# Designing a minibinder for an SHSP domain-containing protein

The target is an SHSP domain-containing protein from Cylicocyclus nassatus.

Target sequence, possibly a single domain: MAKIVNDDSKLSISLNVKQFKPEELSVNLDGRTLKIEGKQEIKEENAYTVRTFVRQWRLPKKVDVEQLKSTLTEDGHLAVDAPKISKKTSTPRSIEIQKTAPPKENEKLNEH

Starting binder sequence: SLPVVPVKSPDELRRALRRLVREGKEALRVTIRYKSKAERDRFLKVFDDFLRDNAKRKFYVPFEIILKFIGKDTIIATIGRESYFNQ

Modelled complex:
Amino acid sequence: MAKIVNDDSKLSISLNVKQFKPEELSVNLDGRTLKIEGKQEIKEENAYTVRTFVRQWRLPKKVDVEQLKSTLTEDGHLAVDAPKISKKTSTPRSIEIQKTAPPKENEKLNEH
Amino acid sequence: SLPVVPVKSPDELRRALRRLVREGKEALRVTIRYKSKAERDRFLKVFDDFLRDNAKRKFYVPFEIILKFIGKDTIIATIGRESYFNQ
């Protein structure tokens, strides 16, 4: 379940990804489209299981995508955070996932 | 207790996934028997296309897919909304 804070100063998106290791997750930004993907592979003696999801959001123009960062919190949430600005600048890039700080939760953003 | 529906072809799987979305159901469970790596890969492409296409929809509907590969010839797949999986 995604939790979203979208106020005048920042955007924060938090996903519960407790089952996924950091290397099983990816965060990519293309223009203003944020895509978060997870793929987990579990090998068992007689079976092989793959768990996969894709989540995608279009970020508001005021979100400073150059300052967008991702972290994996100690309680298993992948948080993607960025401040808001009055001028838009952006280039496509991959977002490195960092394993630190717990997330802060407040408001929700429409997921599109 | 969602029944496991056998699907015999990639086209049948594609139709089942379209029904899942259209009918607004929480989940779909299917069993797939494949005879070759090429056939397996055609089924896997349907799942990949489904996730990618739904992520691009104007009214995005989040789905998770769990594929369980059993032996060398069987996939049991569960495709469901996040709420179905009850983490």

All structures and effects on binding described here come from calculation, not experiment.

## 1. Candidate K68R

Problem: K68, in the binder's second strand, rests against target A47. What does arginine, another long, positive side chain, do here?

Solution: Predicted binding is about the same. R68 forms a salt bridge with target E44 in place of the A47 contact, apparently an even trade. The starting design remains the parent, the best design so far and the basis for the next candidate.

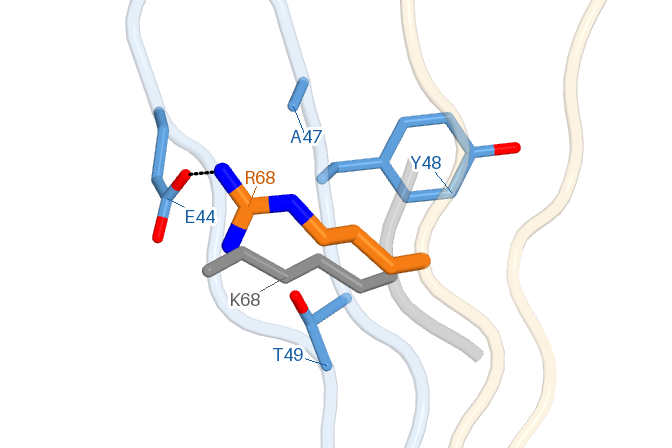
K68R near target E44, A47, Y48 and T49, with the old side chain in gray, the new one in orange and target residues in blue. In every panel, a dashed line is a polar contact in that particular model; the text follows the consensus of the predictions, so the two can differ.

## 2. Candidate E82H

Problem: Binder loop residue E82 lies against target M1 and hydrogen-bonds to its backbone. How does histidine compare?

Solution: The calculation has no real preference, and the parent stays. H82 only grazes target M1 and N16, which suggests that the lost hydrogen bond contributes little.

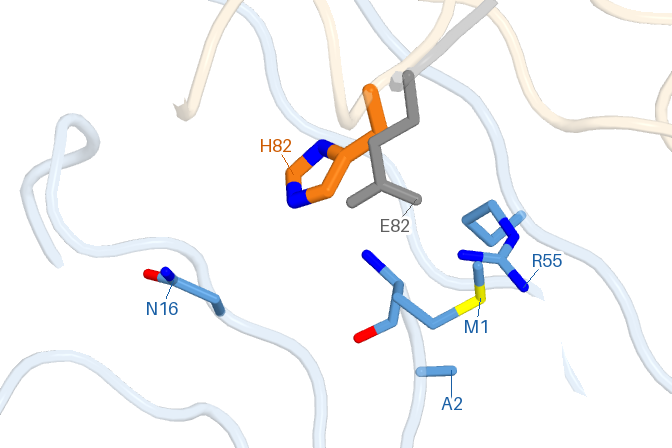
E82H with target M1, A2, N16 and R55.

## 3. Candidate G71I

Problem: G71, in a binder loop, makes only glancing contact with target N46. What follows from adding isoleucine's branched side chain?

Solution: Modelled binding hardly moves, so glycine stays. I71 settles against target N46, but a hydrophobic group may gain little from such a polar partner.

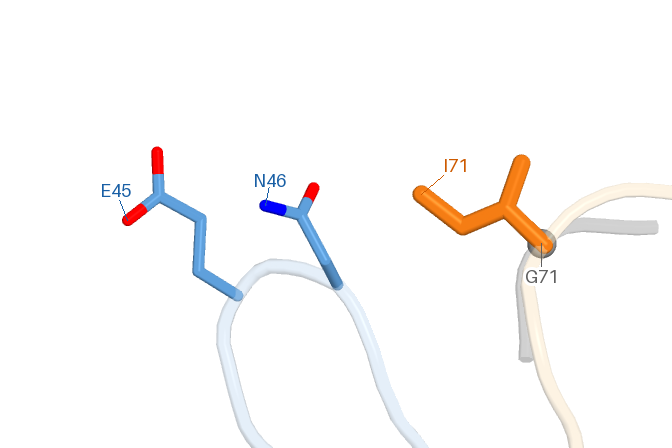
G71I beside target E45 and N46.

## 4. Candidate F59M with Q87I

Problem: Binder loop residues F59 and Q87 have no lasting contact with the target. What happens when they become methionine and isoleucine, respectively?

Solution: The pair is neutral in the calculation and is not kept. Neither new side chain engages the target steadily, which probably explains the result.

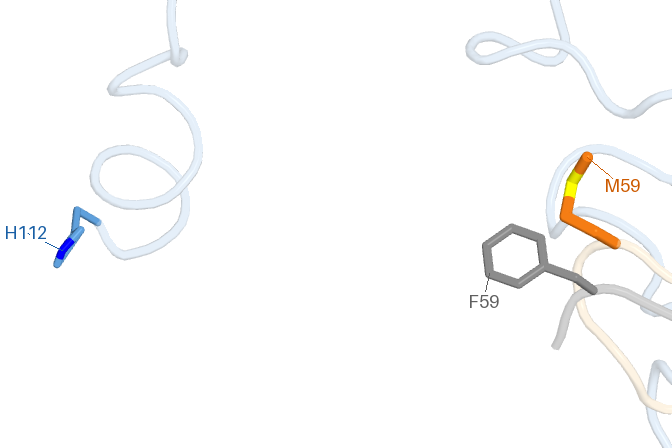
F59M with target H112.

## 5. Candidate E82W

Problem: Binder E82 touches target M1 and bonds to its backbone. How does a large aromatic tryptophan fare in this loop?

Solution: It is predicted to bind about as well as the parent, which is retained. W82 lies against target M1 without the hydrogen bond, again suggesting that this bond is dispensable.

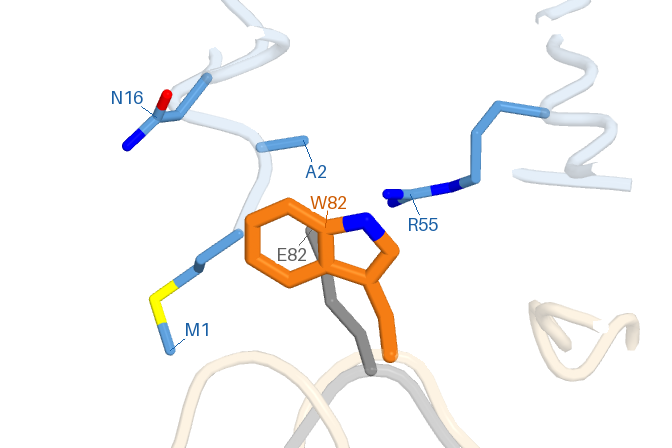
E82W with target M1, A2, N16 and R55.

## 6. Candidate K58F

Problem: Binder loop residue K58 has no stable partner on the target. Does exchanging its charge for a phenylalanine ring matter?

Solution: Computed binding is essentially unchanged, and lysine stays. F58 merely brushes target R58, probably too lightly for the ring to benefit from the nearby positive charge.

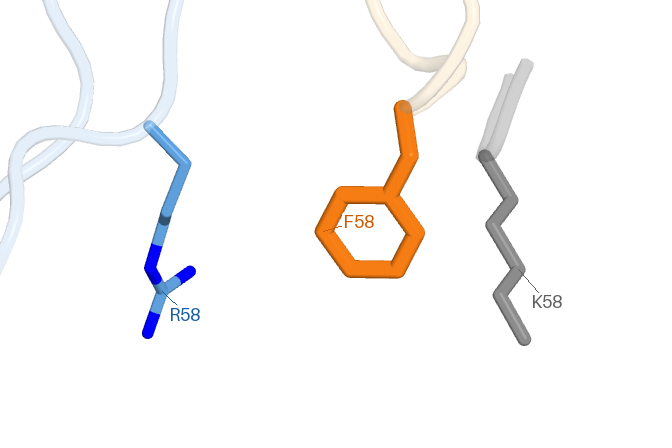
Binder mutation K58F near target R58.

## 7. Candidate A55S

Problem: A55, in the binder's second helix, sits against target V54. What is the effect of serine, which adds a hydroxyl?

Solution: The calculation treats the two about equally, so alanine remains. S55 keeps the contact with target V54 and seems small enough to fit the same space.

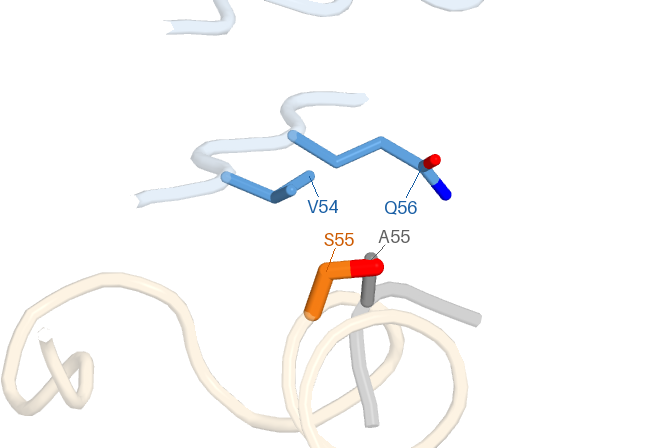
A55S beside target V54 and Q56.

## 8. Candidate L67S

Problem: L67, in the binder's second strand, pairs with target V50 through backbone hydrogen bonding. What happens with a small, polar serine?

Solution: L67S is predicted to improve binding, and this candidate becomes the parent. The backbone pairing persists, so the contacts do not explain the gain. One possibility is that the side chain is partly exposed to water, where a polar group is more comfortable.

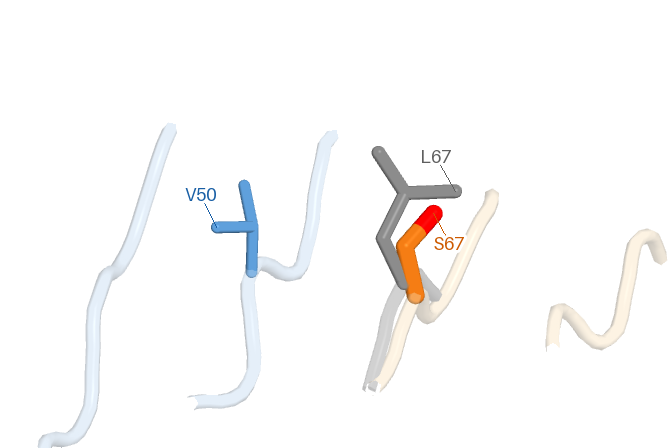
L67S opposite target V50.

## 9. Candidate P62D

Problem: Binder P62, in the loop before the second strand, leans on target R55. How does a negatively charged aspartate fare beside this arginine?

Solution: The calculation strongly disfavors it, and proline stays. No reliable bound arrangement emerges, so there are no new contacts to interpret. In this particular parent, the loop may depend on proline's rigidity.

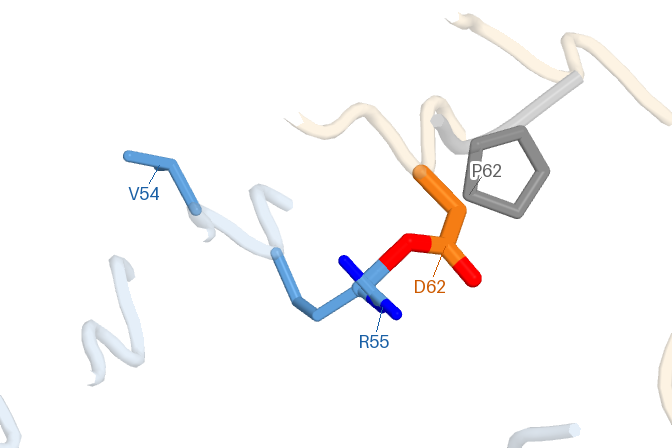
P62D with target V54 and R55.

## 10. Candidate V4T

Problem: V4 lies in a loop near the binder's N-terminus, without steady target contact. What does threonine, similar in shape but polar, change?

Solution: Predicted binding stays level, and the mutation is dropped. T4 also finds no lasting partner, as expected for a position outside the interface.

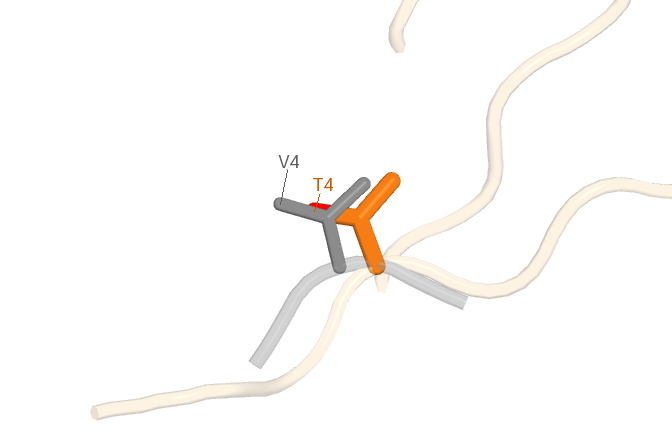
V4T, with no target residue near enough to draw.

## 11. Candidate S67I

Problem: Binder S67 pairs with the backbone of target V50. What comes of isoleucine, a hydrophobic residue common in strands?

Solution: S67I is predicted to impair binding, so serine is retained. The backbone pairing survives, but binder F69 loses its packing against target V50, while binder Y60 gains a hydrogen bond to the backbone of target V54. Taken with leucine's result, this suggests that bulky hydrophobic side chains suit position 67 poorly.

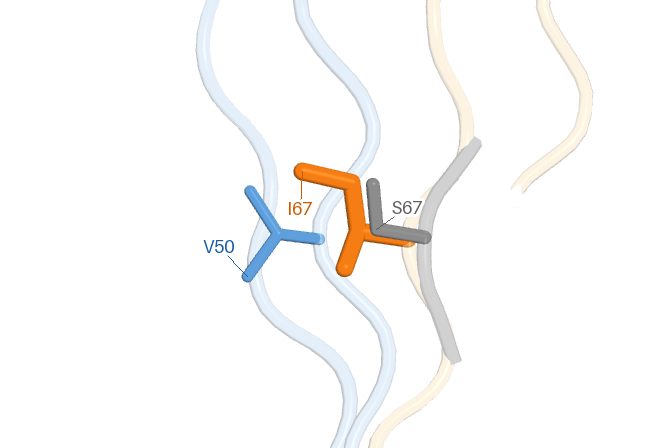
S67I opposite target V50.

## 12. Candidate R52Q

Problem: R52, in the binder's second helix, makes no persistent target contact. How does a shorter, neutral glutamine compare?

Solution: The calculation favors R52Q, which joins L67S in the parent. Q52 hydrogen-bonds to target K35 and E37 and rests against target V54. An amide can both donate and accept hydrogen bonds, so it plausibly suits these opposite charges better than arginine, which the lysine would repel.

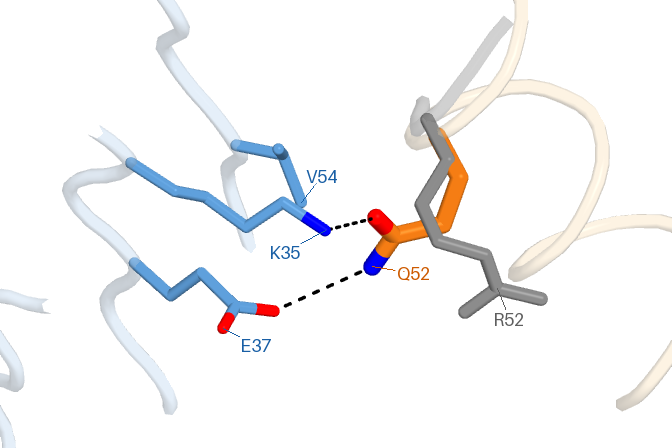
R52Q with target K35, E37 and V54.

## 13. Candidate Y60Q

Problem: In the current parent, binder loop residue Y60 hydrogen-bonds to target R55. What happens when glutamine takes its place?

Solution: Binding is predicted to improve, and Y60Q is carried forward. Q60 holds no steady target contact in this model, so no new bond of its own accounts for the result. Removing the bulky ring may let the loop settle more easily.

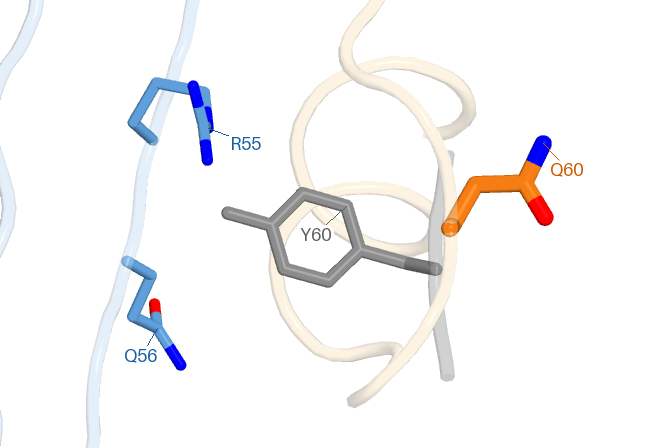
Y60Q near target R55 and Q56.

## 14. Candidate S67Q

Problem: Binder S67 still pairs with the backbone of target V50. Does a longer polar side chain, glutamine, make a difference?

Solution: The calculation finds little difference, and the parent is unchanged. Q67 preserves the pairing. Since glutamine is roughly as large as leucine, polarity looks more important here than size.

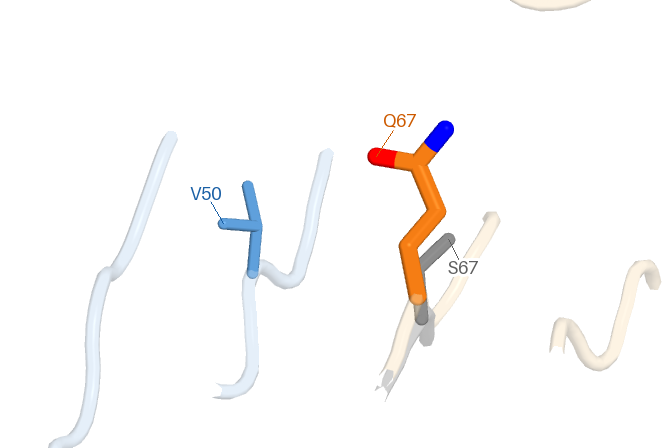
S67Q opposite target V50.

## 15. Candidate G71K

Problem: Binder loop residue G71 now shares a backbone hydrogen bond with target N46. What does lysine do at this position?

Solution: Expected binding is much the same, and glycine is kept. K71 loses the bond and only skims target N46, suggesting that this end of the pairing matters little.

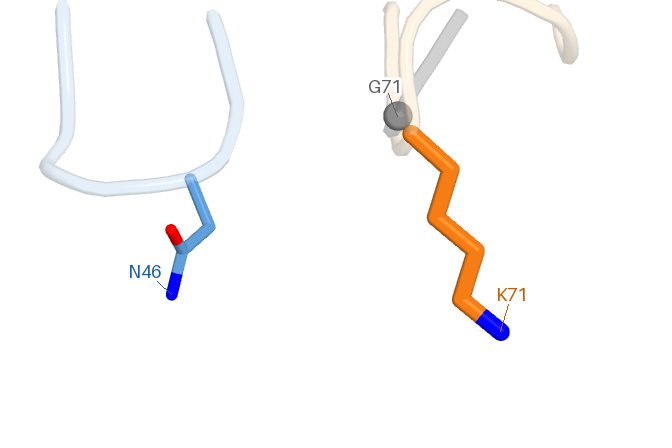
G71K beside target N46.

## 16. Candidate P62D with S67Q

Problem: Binder P62 leans on target R55, and binder S67 pairs with target V50. What happens when P62D and S67Q enter together, in a parent that now carries R52Q and Y60Q?

Solution: The combination is favored by the calculation and becomes the parent. Q67 keeps the pairing with target V50. The backbones of binder D62 and F63 now hydrogen-bond to target R55, and binder E82 gains a salt bridge to that same arginine.

S67Q alone is neutral on the same parent, which points to a role for D62, perhaps in reshaping the loop around target R55. Yet P62D is strongly disfavored in candidate 9. Its effect seems to depend on the residues at binder positions 52, 60 or 67, and these candidates do not reveal which.

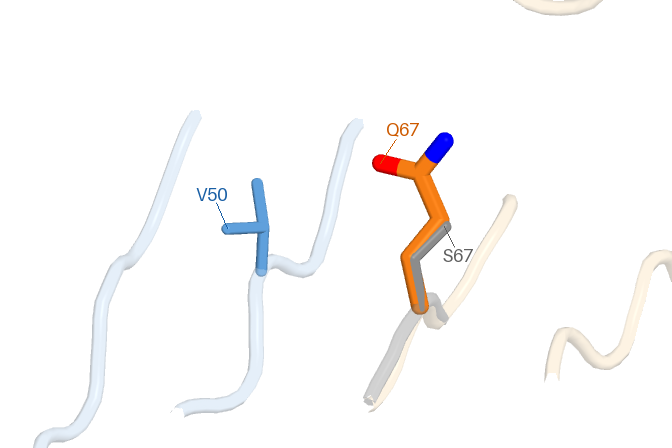
The S67Q mutation of this pair, opposite target V50.

## 17. Candidate E82D

Problem: Binder E82 now bonds to the backbone of target M1 and forms a salt bridge with target R55. What follows from shortening it to aspartate?

Solution: Predicted binding holds steady, and the parent keeps glutamate. D82 preserves both interactions, so the loop can apparently position either acid.

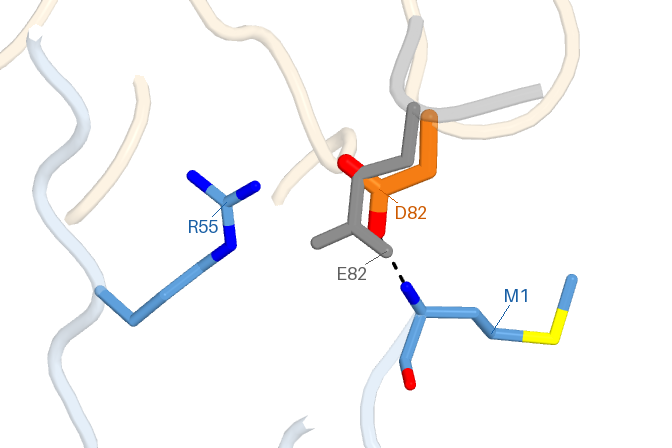
E82D with target M1 and R55.

## 18. Candidate A55Q

Problem: Binder helix residue A55 now nestles against target V54 and R55. How does a longer, polar glutamine fare?

Solution: A55Q is predicted to impair binding greatly and is discarded. Q55 touches target V54, R55 and Q56 and hydrogen-bonds to the backbones of V54 and Q56. Binder D62 gains packing and a salt bridge with target R55, and binder E64 gains packing against target R51.

However, target R55 loses its hydrogen bonds to the backbones of binder D62 and F63, along with its contact with binder Q60. Since serine is tolerated in an earlier parent, size is the likely problem: glutamine seems to disturb an arrangement worth more than the added contacts.

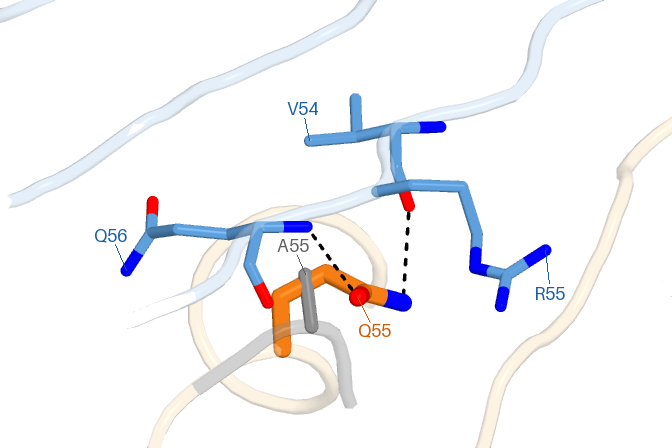
A55Q with target V54, R55 and Q56.

## The resulting design

The best design is candidate 16, which the calculation favors by a wide margin over the start. Relative to the starting sequence, it carries R52Q, Y60Q, P62D and L67Q, and its interface is predicted with confidence.

Final binder sequence: SLPVVPVKSPDELRRALRRLVREGKEALRVTIRYKSKAERDRFLKVFDDFLQDNAKRKFQVDFEIIQKFIGKDTIIATIGRESYFNQ

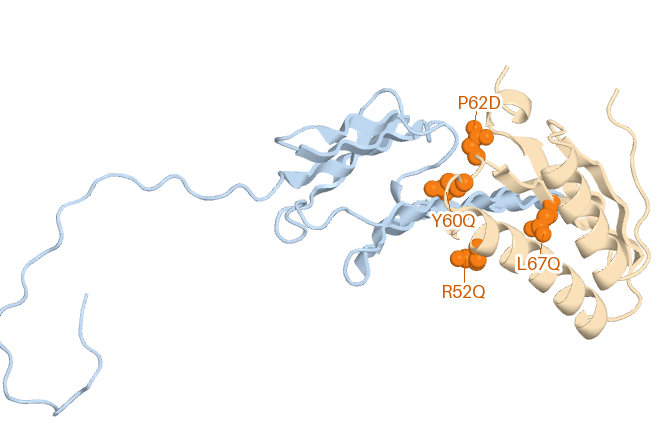
The final complex, with the target in pale blue, the binder in pale orange and side chains that differ from the start as orange spheres.

## What this target wants from a binder

The predictions favor a binder that lays a strand alongside the target's own. Binder I65, Q67, F69 and G71 pair through their backbones with target T52, V50, Y48 and N46, respectively. Hydrophobic side chains accompany this pairing: binder F69 covers target Y48 and V50, binder I66 meets target R51, and binder L51 sits against target T52 and V54. The acidic binder E64 adds a salt bridge to target R51 and touches target F53. These supporting side chains are never varied, so their importance is inferred from the model.

Among the varied binder positions, the calculation prefers glutamine at 52, reaching target K35 and V54, a small residue at 55 and a polar one at 67. It also favors a loop that wraps target R55. In the final model, binder Q60 rests on that arginine and bonds to the backbone of target Q56, while binder D62 and F63 offer the arginine backbone hydrogen bonds. Either acid at binder position 82 can supply a salt bridge to it.

The predictions argue against bulk at binder position 55, leucine or isoleucine at 67, and aspartate at 62 without the accompanying mutations. The substitutions tried at 4, 58, 59, 68, 71, 82 and 87 leave computed binding about the same, even where they add a contact.